Nanobody design against a short-chain dehydrogenase

An arginine projecting from a loop is the most distinctive residue of this site on a short-chain dehydrogenase from the Terrabacteria group. The site also holds another arginine, an aromatic loop, and a helical stretch bearing proline and methionine. All structures and outcomes here came from computation, and no affinity was measured.

Target sequence: MQLTGSSALITGSTSGIGRAIAEAYGREGAHVLVAGRDADRAQQVVDTITDAGGRATALIADLATAQGVTHLLDAARPHGPVDILVNNAGSYPFMSTLDTDEFTFDATMHLNVRVPFLLTAAIAPAMAQRGRGRVINISSIAAHLGGATWPLYGASKAALEHLTKSWAAEFGSAGVNVNAIAPGPTRTPGTAPMGTTLDDFTSTFPAGRPGTPEEVAGAAVYLAGPQASFLHGTTIVIDGGRLATV

Starting nanobody sequence: QVQLQESGGGLVQAGGSLRLSCAASGRTIADFNMGWFRQAPGKEREFVAAILNIFGVTYDADSVKGRFAISRDNAKNTVYLQMNSLKPEDTAVYYCAAADPDDAVTTESEYLYWGQGTQVTVSS

Residues are numbered sequentially along each chain, without an antibody numbering scheme. In the starting model, the binder's CDR1 lay along target residues Ser91 to Pro93, CDR2 covered the hydrophobic surface around Met194, and acidic CDR3 residues paired with Arg37 and Arg41. Each trial made replacements in the parent sequence, meaning the best design so far, and was compared with it.

Trial 1. R27V, in CDR1, was computed to be strongly favorable. The binder's Arg27 had sat close to the target's Arg37, pairing two positive charges. Valine only grazed the target's Phe103, so the gain probably came from relieving repulsion. The binder's Thr28 also gained a hydrogen bond to the target's Thr104, while its Glu110 lost a salt bridge to Arg41. This variant became the parent sequence.

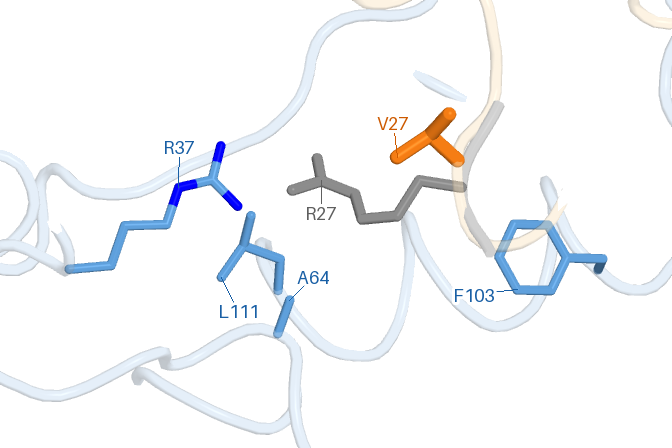
R27V near target Arg37 and Phe103, with the old side chain in gray, the new one in orange and target residues in blue. Only one of the repeated predictions is pictured each time, with dashes for its possible hydrogen bonds; the text goes by what most predictions agree on, which may be fewer bonds.

Trial 2. Together, G26F/V105P were computed to be favorable. In CDR3, Val105 had rested on the target's Pro193, and proline reached Gly190 as well. Its ring may have both fitted this surface and stiffened the loop. In CDR1, Phe26 only brushed the target's Phe103, as glycine had. The credit could not be divided, and both replacements were carried forward.

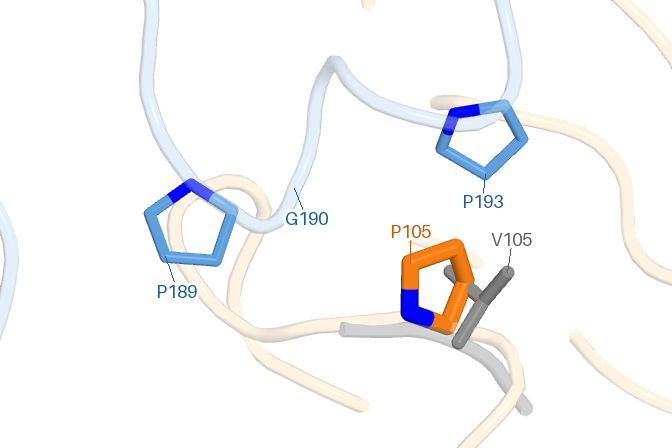
V105P beside target Pro189, Gly190 and Pro193.

Trial 3. For T28Q/L112Q, the computed outcome was strongly unfavorable. Gln28 in CDR1 kept threonine's hydrogen bond to the target's Thr104 and added contact with Phe103. In CDR3, Gln112 hydrogen-bonded to the target's Arg37, which leucine had hardly reached. However, CDR2 lost packing against the target's Phe94, Thr197 and Phe201, which may have outweighed the local gains. The parent sequence was kept.

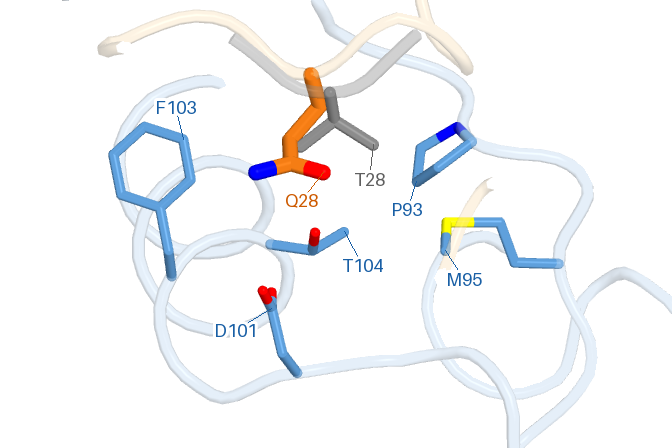
T28Q among target Met95, Phe103 and Thr104.

Trial 4. D31S, in CDR1, was computed to be favorable. Aspartate had pressed against the target's Ser91 and Pro93 and hydrogen-bonded to the backbone of Tyr92. Serine instead hydrogen-bonded to Ser91, and the binder's Phe26 settled onto the target's Phe103. A small hydroxyl plausibly suited this uncharged loop better than a carboxylate, which is costly to strip of water. Ser31 joined the parent sequence.

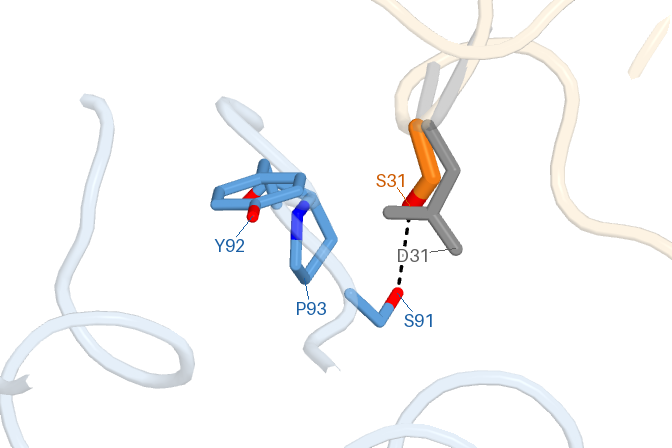
D31S against target Ser91, Tyr92 and Pro93.

Trial 5. Y113W, at the end of CDR3, was computed to be neutral. Tyrosine had hydrogen-bonded to the target's Arg37, whereas tryptophan lay against it. Either the two interactions were of similar value or this position contributed little. Tyr113 stayed.

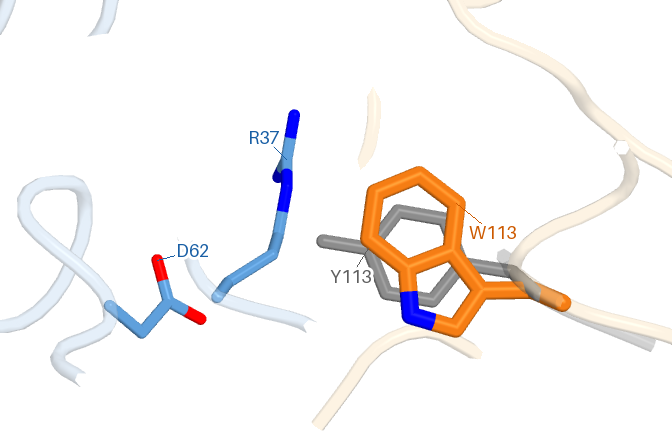
Y113W near target Arg37 and Asp62.

Trial 6. The combination F26G/S31D/A104V was computed to be unfavorable. Glycine gave up the packing on the target's Phe103, and Asp31 traded the hydrogen bond to Ser91 for one to the Tyr92 backbone. Val104 in CDR3 rested on the target's Pro189, as alanine had. Undoing D31S probably contributed, given trial 4, but the other replacements could have shared the blame. None was retained.

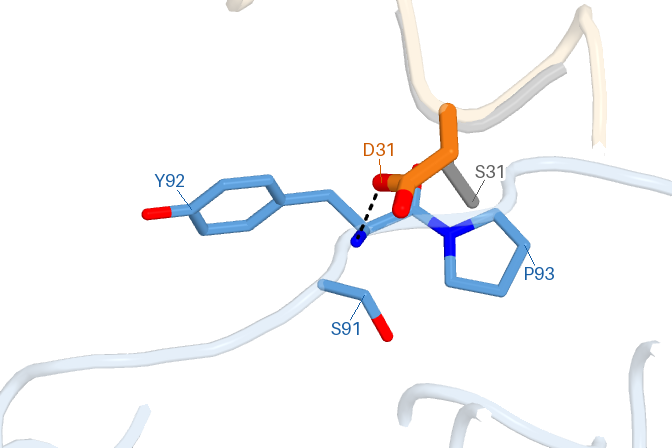
S31D beside target Ser91, Tyr92 and Pro93.

Trial 7. V27R/S31D/F55L was computed to be strongly unfavorable. No reliable binding pose emerged, so the new contacts could not be read. The variant restored two charges whose removal had helped, and shrank the CDR2 side chain that had spanned the target's Met194, Thr197 and Phe201. The reversals alone might have explained the loss, leaving the effect of Leu55 unknown. The parent sequence stood.

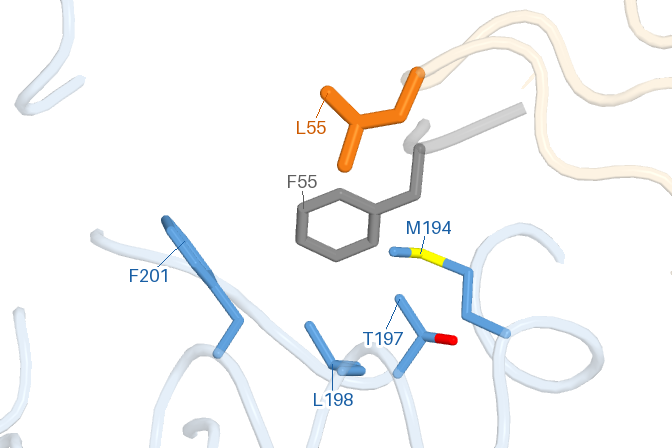
F55L facing target Met194, Thr197 and Phe201.

Trial 8. Computation found Y59W/D100W/E110S strongly unfavorable. In CDR3, Asp100 and Glu110 had formed salt bridges with the target's Arg37 and Arg41, respectively. Trp100 merely leaned on Arg37, and Ser110 scarcely reached Arg41. Trp59, on the flank of CDR2, kept tyrosine's contact with the target's Pro193. Depriving the arginines of these acidic partners was a likely cost, though it was not tested separately. The variant was dropped.

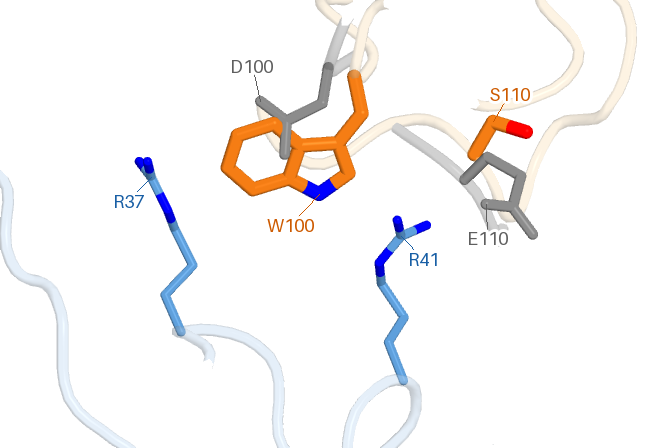
D100W/E110S opposite target Arg37 and Arg41.

Trial 9. I29V/I54L/L112V was computed to be favorable. In CDR2, Ile54 had contacted the target's Met194, and leucine, which branches farther from the backbone, reached Phe94 too. Position 29 in CDR1 had no lasting target contact before or after, and Val112 gave up leucine's packing on the target's Arg37. A better hydrophobic fit at position 54 was a plausible but unproven explanation. All three replacements entered the parent sequence.

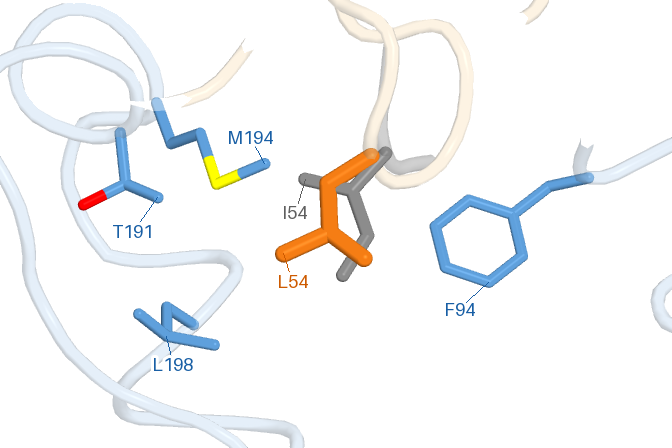
I54L between target Phe94 and Met194.

Trial 10. With A104S, in CDR3, the computed outcome was essentially unchanged. Both alanine and serine only skimmed the target's Pro189 and Gly190, and the added hydroxyl apparently found no partner there. Ala104 was kept.

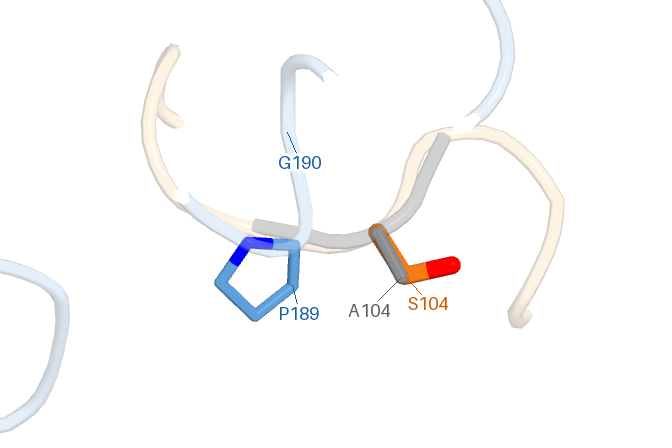
A104S beside target Pro189 and Gly190.

Trial 11. Y113F was computed to be neutral. Removing the hydroxyl abolished the hydrogen bond to the target's Arg37 and left only a glancing contact. Together with trial 5, this suggested that the bond was dispensable, perhaps because water could satisfy the arginine equally well. Tyrosine remained.

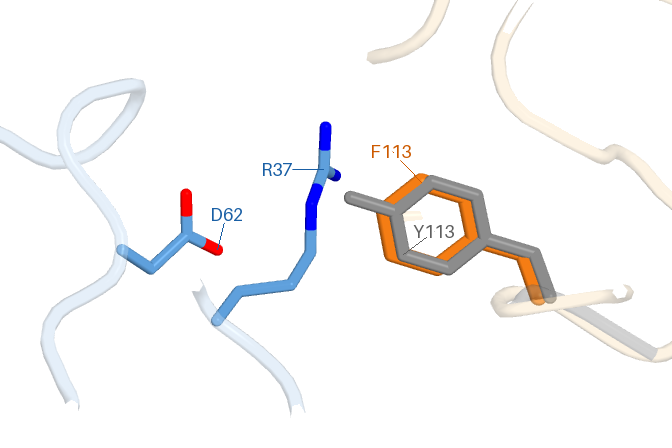
Y113F near target Arg37 and Asp62.

Trial 12. The set L52R/V57I/D102N was computed to be strongly unfavorable. The variant had no dependable pose. In the parent sequence, Leu52 and Val57 of CDR2 had both rested on the target's Met194, while Asp102 of CDR3 had nestled against Gly16 and Thr188, its backbone hydrogen-bonded to that of Gly190. A charge on the hydrophobic patch, a bulkier residue 57 or the loss of the carboxylate could each have done harm. None was adopted.

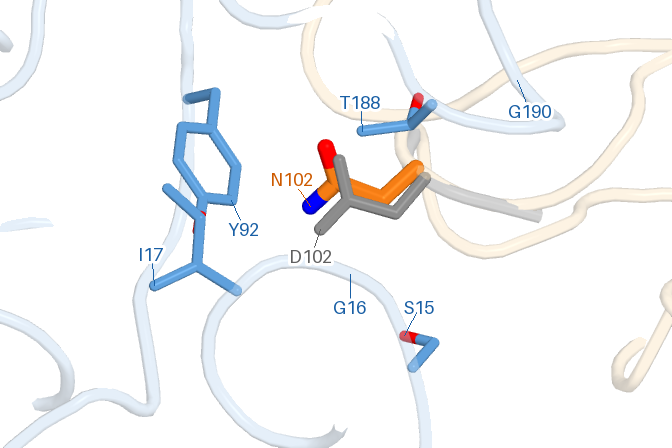
D102N, laid onto the parent sequence's pose, among target Gly16, Thr188 and Gly190.

Trial 13. Y59R was computed to be unfavorable. Arginine still contacted the target's Pro193, and the binder's Leu52 now did too, so the contacts did not explain the decline. Aromatic rings often stack well on proline, and a flexible, charged chain may have been a poorer substitute. Tyr59 was retained.

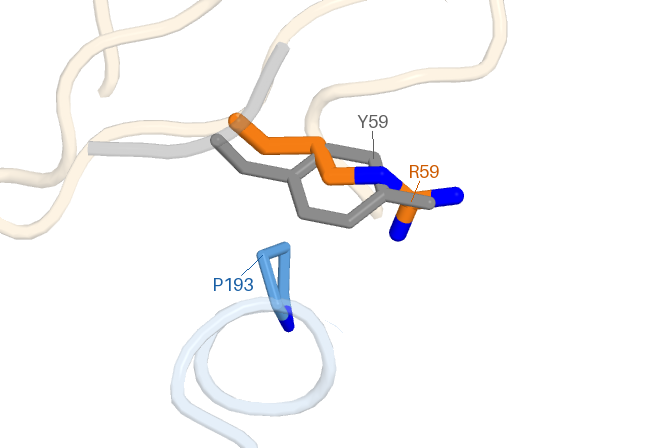
Y59R against target Pro193.

Trial 14. For N33D/V57I, the calculation gave a strongly unfavorable result. Asn33 in CDR1 had lightly touched the target's Gly190, and aspartate made no stable contact. Ile57 kept valine's contact with the target's Thr197 but exchanged Met194 for Leu198. The pose shifted, pulling the binder's Leu54 and Phe55 off Met194 and its Asp102 off Thr188. V57I had also featured in trial 12, making it a suspect, but it was never tested alone. The parent sequence was unchanged.

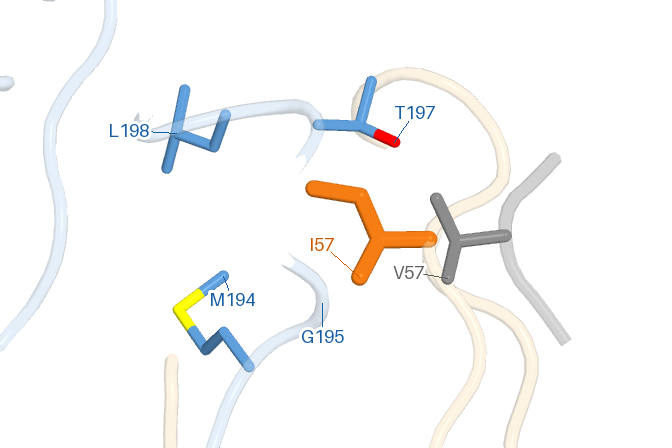
V57I near target Met194, Thr197 and Leu198.

Trial 15. On its own, P105M was computed to be strongly unfavorable. Methionine kept proline's contact with the target's Pro193 but lost Gly190, and the binder's Asn53 came away from the target's Phe94. Since valine had also served here, the problem may have been a long, flexible side chain where a compact one fitted. Pro105 stayed.

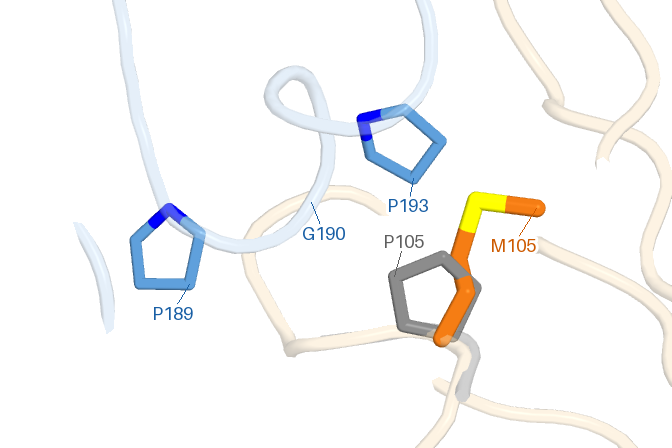
P105M beside target Gly190 and Pro193.

Trial 16. Y59W was computed to be unfavorable. Tryptophan lay on the target's Pro193 just as tyrosine had, so the contacts offered no explanation. With arginine also worse, tyrosine's particular size and shape seemed to matter more than aromatic character alone. This replacement may therefore have caused part of the loss in trial 8, and it was discarded.

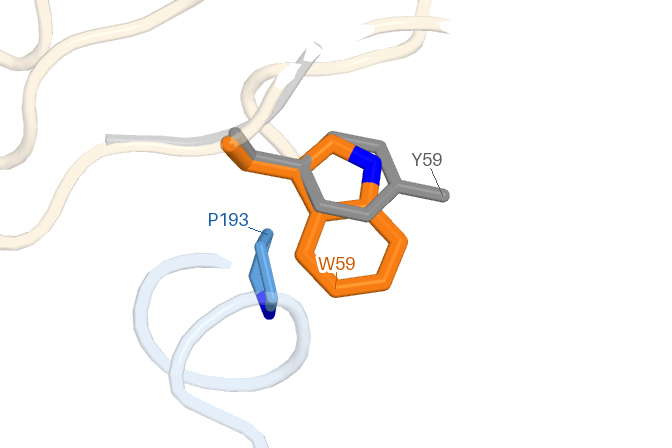
Y59W against target Pro193.

The best design overall came from trial 9 and carried G26F/R27V/I29V/D31S/I54L/V105P/L112V. It was computed to be far more favorable than the start, and its interface was predicted with confidence.

Final nanobody sequence: QVQLQESGGGLVQAGGSLRLSCAASFVTVASFNMGWFRQAPGKEREFVAAILNLFGVTYDADSVKGRFAISRDNAKNTVYLQMNSLKPEDTAVYYCAAADPDDAPTTESEYVYWGQGTQVTVSS

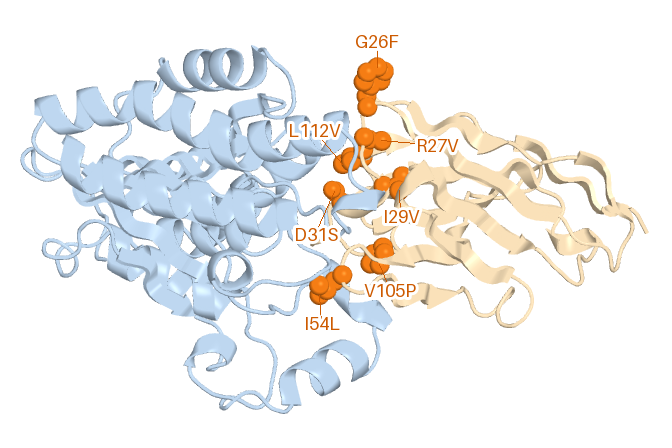
The final complex, with the target in pale blue, the binder in pale orange and side chains that differ from the start as orange spheres.

In CDR1, the predictions favored an uncharged residue such as valine at position 27, avoiding a positive charge near the target's Arg37, and a small hydroxyl at position 31 to meet Ser91. The best model also placed the binder's Phe26 on the target's Phe103 and its Thr28 on Thr104. Around CDR2, the favored designs covered the target's Met194 and neighboring hydrophobic surface with Leu52, Leu54, Phe55 and Val57, although these were never varied singly. Against the target's Pro193, tyrosine was preferred at binder position 59 and compact proline at 105.

In CDR3, the favored designs kept Asp100 and Asp103 paired with the target's Arg37 and Arg41, and Asp102 tucked against Gly16 and Thr188. Binder position 104 tolerated alanine or serine, and 113 accepted any of the aromatic residues tried. The predictions argued against aspartate at 31, arginine or tryptophan at 59 and methionine at 105, and, less directly, against stripping acids from CDR3 or disturbing the hydrophobic cover over the target's Met194.